The target is an alpha-L-arabinofuranosidase B arabinose-binding domain-containing protein from Streptomyces.

Target sequence: MSGASSFPQDVISPRGLQCDRRREDMTRIQTFNMDQKFFVRHHNFEGEINELDFPGPIGDFDWLVHFLRVDQGSRLLAFEAKHPSGFFLRHKNFRIVLEPPDGTELFKQDHAFREVAPLAGDPRDGWHSYQAFQDKFKTRFLAHENLHLFLRDKSESGIAAGDASFRLIET

Starting minibinder: MSDLFNYGDIYPGLLAVEIPTKNGGVKLVIFKEGEILDAFEVPLDENGDPIYAEMKPIEESDLTEEDIEKLKEIYKEKVEKIKQ

Backbone model:
Amino acid sequence: MSGASSFPQDVISPRGLQCDRRREDMTRIQTFNMDQKFFVRHHNFEGEINELDFPGPIGDFDWLVHFLRVDQGSRLLAFEAKHPSGFFLRHKNFRIVLEPPDGTELFKQDHAFREVAPLAGDPRDGWHSYQAFQDKFKTRFLAHENLHLFLRDKSESGIAAGDASFRLIET
Amino acid sequence: MSDLFNYGDIYPGLLAVEIPTKNGGVKLVIFKEGEILDAFEVPLDENGDPIYAEMKPIEESDLTEEDIEKLKEIYKEKVEKIKQ
């Protein structure tokens, strides 16, 4: 039972330290309609939806979801692209674009989305809608139209509730 | 509405900082916690707004010492404004 000294067990591998940005809490954002085969991606710094086998980098479908806080019982979230890091989904002129933070209050408000009851689908299955944070846009939600993402008013002609319903899938 | 969330507490030092280039664009640098995370050259449209779809990555070695000094100064000013 003598305690001979030995080298401490080295649990750090060279590769373990270099993978921090790899995958923690990476999320895909699934659409409710279109047979649930389409996911949110960025393309040319705009928000789009496509099937996962659409040509192009698969990583464009990967998001780091940031929890900002609870607001009136709902999670307030932000969506950072896996690559390029530091770029977030935000609304701008009712389009959804990918832009980096500039330190302004406008960006702070535009990149924040409130996770609310889904306009279509059952929340018990994970479906939600993503409302603009700003009170002046309280009737506007993240929605797809013709494979592009917009901040659309739920009262607009031609919007389907399924166009504004999404599910977060951790990968 | 002012206390809904504190941006700097969630994203410590995560900020985009730009300086103009001689040829009508900007060098854009993403900082995180005082360190350069990524750098790009980005053209501007006719209104002076970045055209991110046409940006090209550059290496930190493509920044001159003067560029880095300007970028860090602007970064510190932005961080101070966020903290106030």
């Amino acid at each position: 039972m003598s305690g001979a000294s030995s080298f401490p067990q080295d649990v750090i591998s060279p590769r373990g330290l270099q993978c921090d940005r790899r995958r923690e809490d990476m999320t895909r954002i699934q659409t409710f309609n279109m047979d649930q085969k389409f996911f949110v991606r960025h393309h040319n710094f705009e928000g789009e939806i496509n099937e996962l086998d659409f040509p192009g980098p698969i990583g464009d479908f990967d998001w780091l979801v940031h929890f900002l806080r609870v607001d009136q019982g709902s999670r307030l979230l932000a969506f950072e692209a896996k690559h390029p890091s530091g770029f977030f989904l935000r609304h701008k002129n009712f389009r959804i674009v990918l832009e980096p933070p500039d330190g302004t209050e406008l960006f702070k408000q535009d990149h924040a989305f409130r996770e609310v009851a889904p306009l279509a689908g059952d929340p018990r299955d994970g479906w939600h809608s993503y409302q603009a944070f700003q009170d002046k846009f309280k009737t506007r939600f993240l929605a797809h139209e013709n494979l592009h993402l917009f901040l659309r008013d739920k009262s607009e002609s031609g919007i389907a509730a399924g166009d504004a319903s999404f599910r977060l899938i951790e990968t | 509405m002012s206390d809904l969330f504190n941006y700097g507490d969630i994203y410590p030092g995560l900020l985009a900082v730009e300086i103009p280039t001689k040829n009508g664009g900007v060098k854009l640098v993403i900082f995180k916690e005082g360190e350069i995370l990524d750098a790009f050259e980005v053209p501007l449209d006719e209104n002076g707004d970045p055209i991110y779809a046409e940006m090209k990555p550059i290496e930190e070695s493509d920044l001159t010492e003067e560029d880095i000094e300007k970028l860090k100064e602007i970064y510190k000013e932005k961080v101070e404004k966020i903290k106030q």

All structures and outcomes here are computed predictions, and none has been tested by experiment.

What happens when the starting binder takes Y7S and L15A together? Its loop residue Y7 rests against target P101, F107, K108 and H111, while L15, on the first strand, only grazes target P101, D102 and G103.

The mutant comes out far behind in the prediction and cannot be placed reliably on the target. Serine probably leaves bare a surface that the tyrosine ring covers, though L15A may share the blame. The starting design remains the parent, meaning the best design so far, from which each mutant is made.

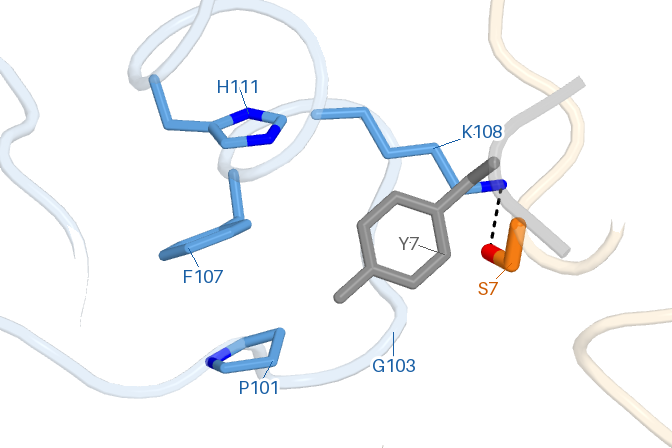
Y7S is shown with the old side chain in gray, the new one in orange, and target P101, G103, F107, K108 and H111 in blue. Only one of the repeated predictions is pictured each time, with dashes for its possible hydrogen bonds; the text follows the consensus of the predictions, so the two can differ.

Binder L28, on the second strand, lightly touches target F87 and P100. How does L28D fare?

It is predicted to be strongly deleterious, so the parent keeps leucine. No dependable binding position emerges. A likely reason is that aspartate would have to shed water beside a phenyl ring and a proline, neither of which can compensate its charge.

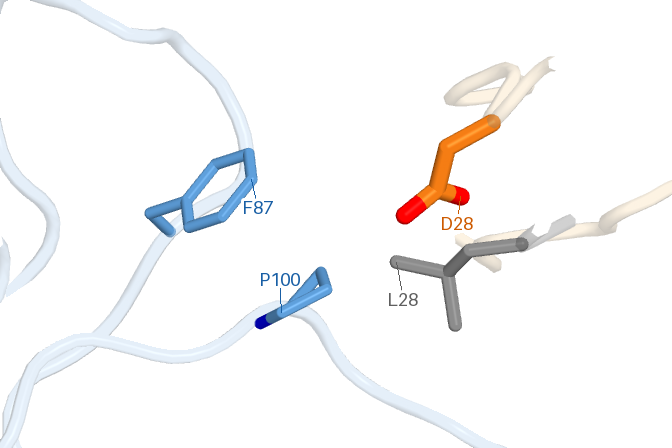
L28D is shown beside target F87 and P100.

On the binder's third strand, F40 lies against target F87. What does adding a hydroxyl through F40Y do?

The mutant scores above the parent and takes its place. Y40 makes only light contact with target P84 and F87, while binder L14 gains a contact with target G86. Tyrosine may suit a partly exposed site, keeping the ring while offering a polar tip to water, but the contacts do not establish this.

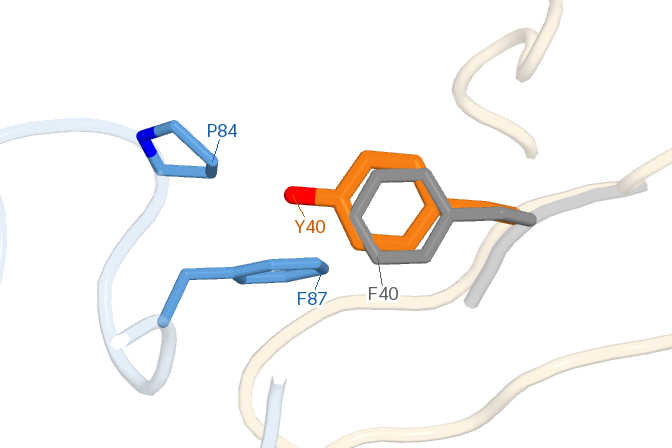
F40Y is shown with target P84 and F87.

Binder Y52 reaches from a loop to target F45, F87, E99 and P100. What follows from Y52P?

This mutation is expected to hurt badly and is discarded. Proline merely brushes target N44 and F45. Binder L14 and Y40 gain packing, but binder F5 loses target R69 and L76, and binder Y11 loses target L68. Proline cannot span the patch that tyrosine covers, and its constrained backbone may also disturb how the binder sits.

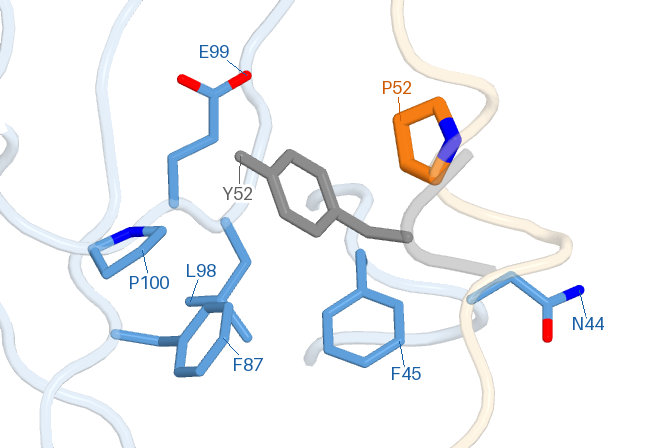
Y52P is shown among target N44, F45, F87, L98, E99 and P100.

Does K22E matter, reversing the charge of a binder loop residue that has no persistent contact with the target?

It is predicted to be neutral, and the parent retains K22. Glutamate finds no lasting partner on the target either, so both side chains presumably face water, where either charge is comfortable.

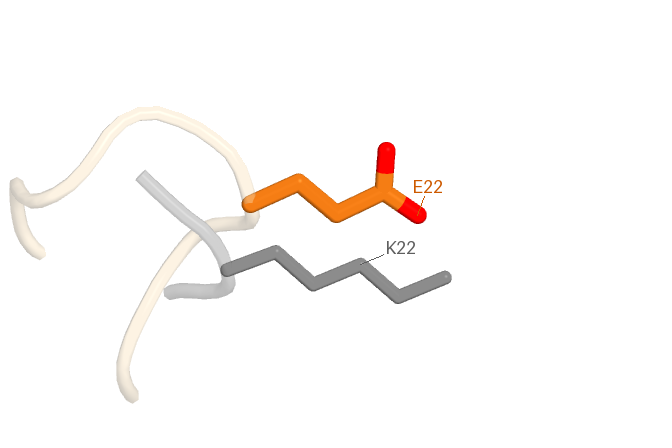
K22E is shown with no target residue near enough to draw.

The parent's Y40 sits lightly against target P84 and F87. How does Y40I compare?

It scores far below the parent, and tyrosine stays. The prediction no longer settles on a convincing complex. Since both phenylalanine and tyrosine support one, the site seems to prefer a flat aromatic ring, whose reach and shape the branched isoleucine cannot reproduce.

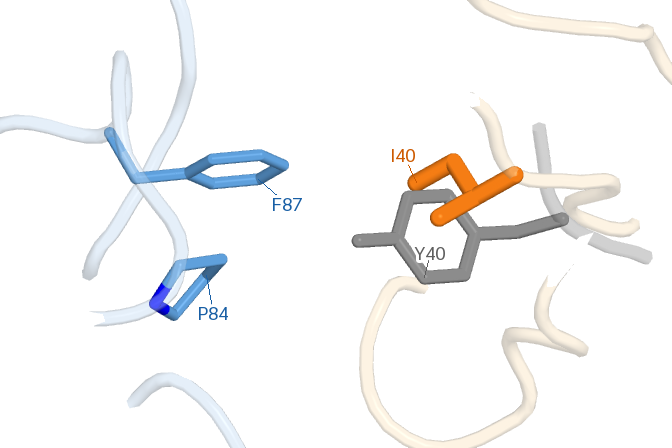
Y40I is shown next to target P84 and F87.

What comes of pairing L28F with K78H? Binder L28 skims target F87 and P100, and K78, in the binder's helix, donates a hydrogen bond to the backbone of target D102.

The pair is predicted to be highly deleterious, and neither mutation is kept. The binder's placement becomes uncertain. Phenylalanine may crowd the space that leucine fills, and histidine may be too short to reach the target backbone, but this mutant cannot separate the two effects.

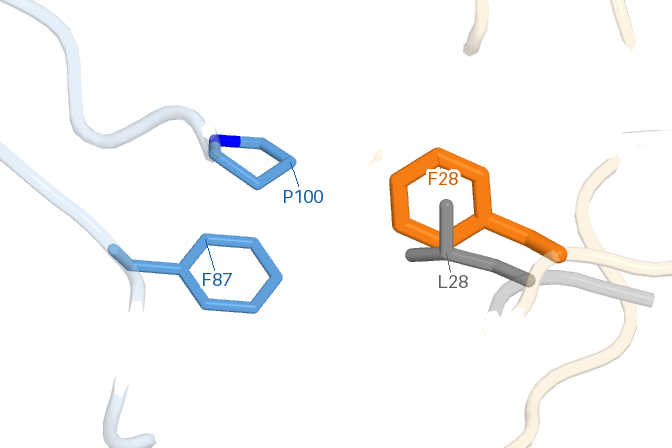
L28F is shown with target F87 and P100.

Neither T21, on the binder's first strand, nor E35, on its third, touches the target consistently. What is the effect of T21S with E35K?

The mutant comes out ahead in the prediction, and both mutations pass into the new parent. S21 and K35 also lack stable contacts, and binder Y7 loses its packing against target K108, so the contacts do not explain the gain. An effect on the binder's own fold or overall charge is possible, and neither mutation can be credited alone.

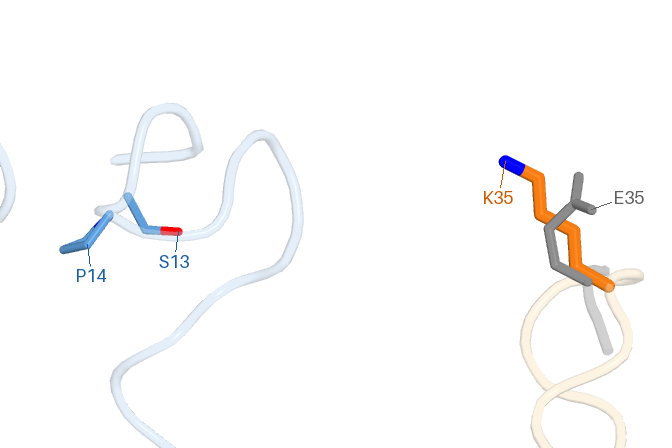
E35K is shown with target S13 and P14.

How does the design respond to Y40W, which enlarges the binder ring that grazes target P84 and F87?

The mutation is expected to hurt, so Y40 remains. Tryptophan does pack more fully against both target residues, which shows that more contact need not give a better design. Its bulk may be awkward to accommodate, and it lacks tyrosine's hydroxyl. Of the residues tried here, a single ring with a polar tip does best.

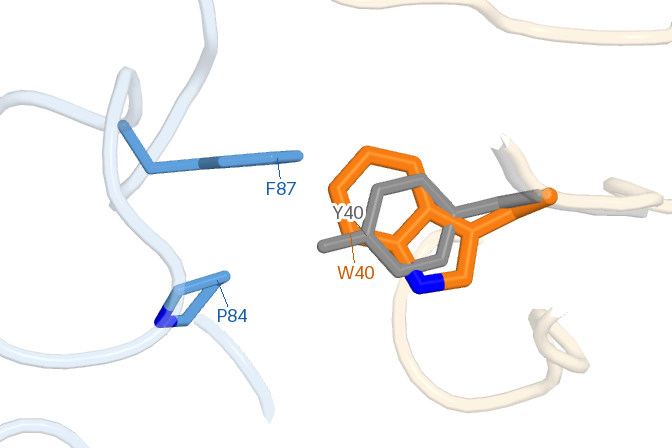
Y40W is shown against target P84 and F87.

Binder A53, in a loop, sets its methyl group against target N44. Where does A53V land relative to the parent?

It scores below, and alanine is retained. Valine keeps the contact with target N44 and adds target F45. The cost may come from its branching, which restricts the backbone and could strain the loop that also presents binder Y52.

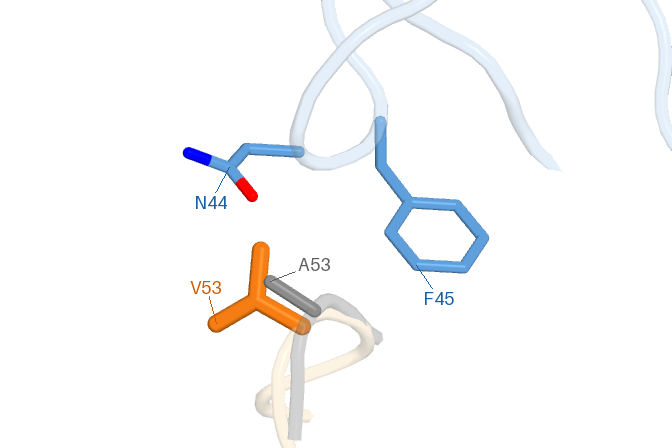
A53V is shown beside target N44 and F45.

Binder I30, on the second strand, presses against target F87 and P100, while binder Y52 covers those residues along with target F45 and E99. What do I30A and Y52H do together?

They put the mutant far behind in the prediction, and the parent is unchanged. No trustworthy arrangement of the two proteins is found. Both mutations withdraw nonpolar surface from the same target patch, which plausibly leaves it poorly covered, although the share of each is unknown.

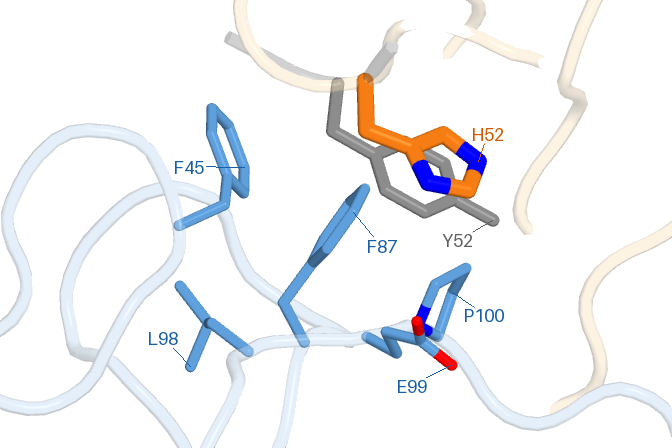
Y52H is shown with the mutant laid onto the parent's pose, near target F45, F87, L98, E99 and P100.

A16, on the binder's first strand, nestles against target P100 and forms a backbone-to-backbone hydrogen bond with target P101. What is the result of A16V?

It is predicted to be severely deleterious and is dropped. Valine touches target P101, but the hydrogen bond is gone and the binder shifts. Binder L4 loses target R69 and F133, and binder Y11 stops packing against target H111. New contacts, including binder F31 and K72 with target F7, do not compensate. The backbones probably can meet only when this side chain is small.

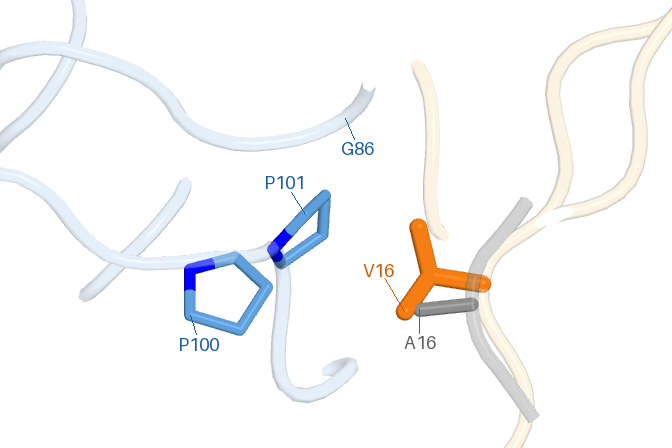
A16V is shown with the parent laid onto the mutant's pose, near target G86, P100 and P101.

What about L28M, which puts another nonpolar side chain where binder L28 brushes target F87 and P100?

The mutant comes out behind in the prediction, so L28 stays. Methionine makes the same faint contacts, leaving no visible explanation at the interface. Taken with the aspartate and phenylalanine mutants, this suggests that leucine's shape matters as well as its nonpolar character, perhaps for packing within the binder.

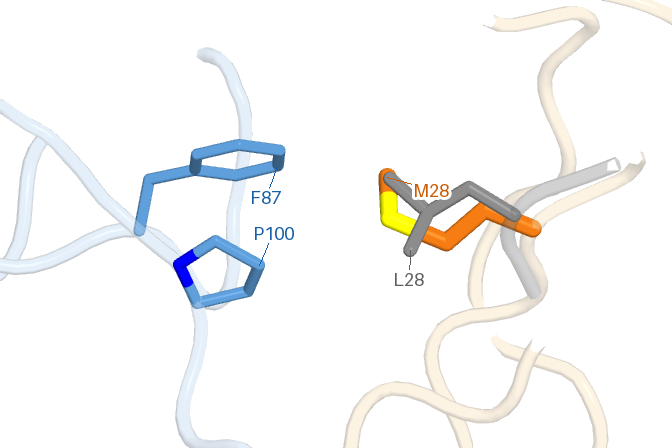
L28M is shown near target F87 and P100.

In the binder's loops, I10 leans on target L68 and A53 on target N44. How does the combination of I10M and A53L perform?

It scores far below the parent, and both mutations are set aside. M10 has no consistent target contact, L53 reaches target N44 and F45, and the binder moves. Binder F5 loses its packing with target L68 and its backbone hydrogen bond to target K108, while binder I30 parts from target F87. Bulk at position 53 may lever the binder out of place, in keeping with the cost of A53V, but I10M could contribute too.

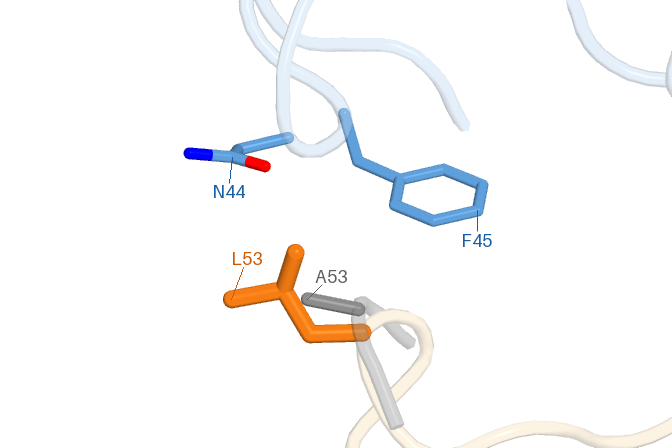
A53L is shown with target N44 and F45.

Binder Y11 extends from a loop to lie among target H66, L68, F88 and H111, and forms a hydrogen bond with that last histidine. What happens when Y11F removes its hydroxyl?

The mutation is expected to hurt, and the parent keeps tyrosine. The binder shifts, and the ring now meets target P101, F107 and K108. Binder I10, L15 and L28 gain contacts, but binder L4 loses its backbone hydrogen bond to target R69, and binder F5 and I30 lose target L68 and F87, respectively. The hydroxyl probably holds the ring in one site where a purely nonpolar ring has alternatives.

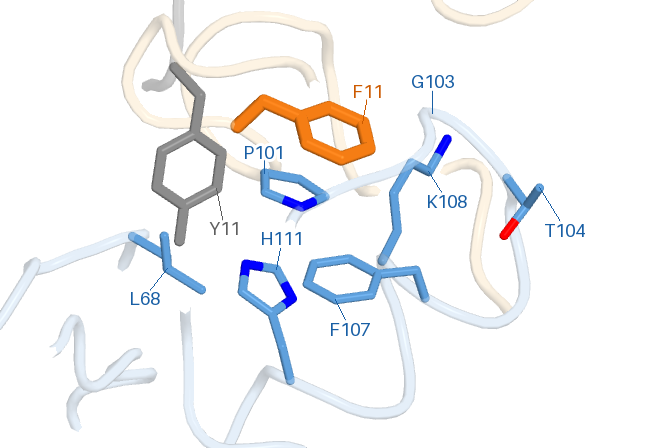
Y11F is shown among target residues including L68, P101, F107, K108 and H111.

Binder I10 rests on target L68. What does shortening it by one carbon, as I10V, bring?

The mutation is predicted to be beneficial and is carried forward. Valine touches target F67 and L68 only lightly, and binder L4 gains packing against target L76. The smaller branched side chain may let the binder's N-terminal segment settle more comfortably on the target.

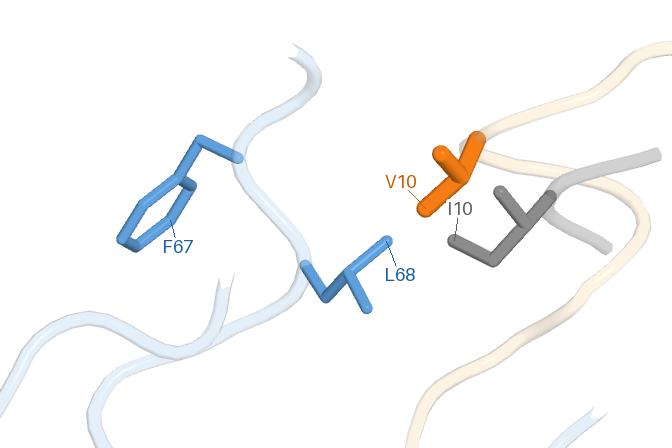
I10V is shown beside target F67 and L68.

The best design overall carries I10V, T21S, E35K and F40Y. It comes out far ahead of the starting binder in the prediction, and its interface is modelled with confidence.

Final sequence: MSDLFNYGDVYPGLLAVEIPSKNGGVKLVIFKEGKILDAYEVPLDENGDPIYAEMKPIEESDLTEEDIEKLKEIYKEKVEKIKQ

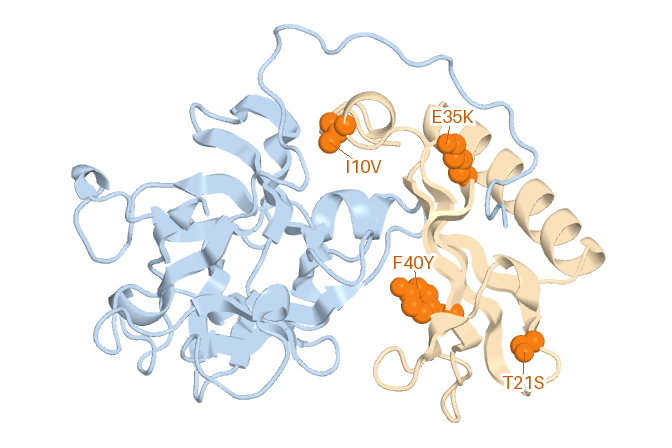
The final complex is shown with the target in pale blue, the binder in pale orange, and side chains that differ from the start as orange spheres.

The predictions favor a binder that covers two largely nonpolar regions of this target. Around target F45, F87 and P100, they favor a large aromatic at binder Y52, supported by nonpolar I30 and M55, with leucine at 28 and tyrosine at 40 along the edge. Around target L68, L76, F88 and H111, the interface is carried by binder L4, F5, L14 and Y11, whose hydroxyl appears to help fix the binder's position. Next to Y11, valine does better than isoleucine at 10.

The favored design also has hydrogen bonds involving the backbone: binder D3 and L4 with target R69, binder F5 with target K108, binder A16 with target P101, and binder K78 with target D102. Alanine is preferred at binder positions 16 and 53, where there seems to be little spare room. The predictions argue against enlarging those alanines, putting a negative charge at 28, removing the ring at 40 or 52, or removing the hydroxyl at 11. Binder Y7, L15, I30 and K78 are also safest left alone, though each is changed only as part of a pair. Added bulk at 40 or 53 brings more contact yet a poorer prediction, so the fit of a side chain appears to count for more than how much it touches.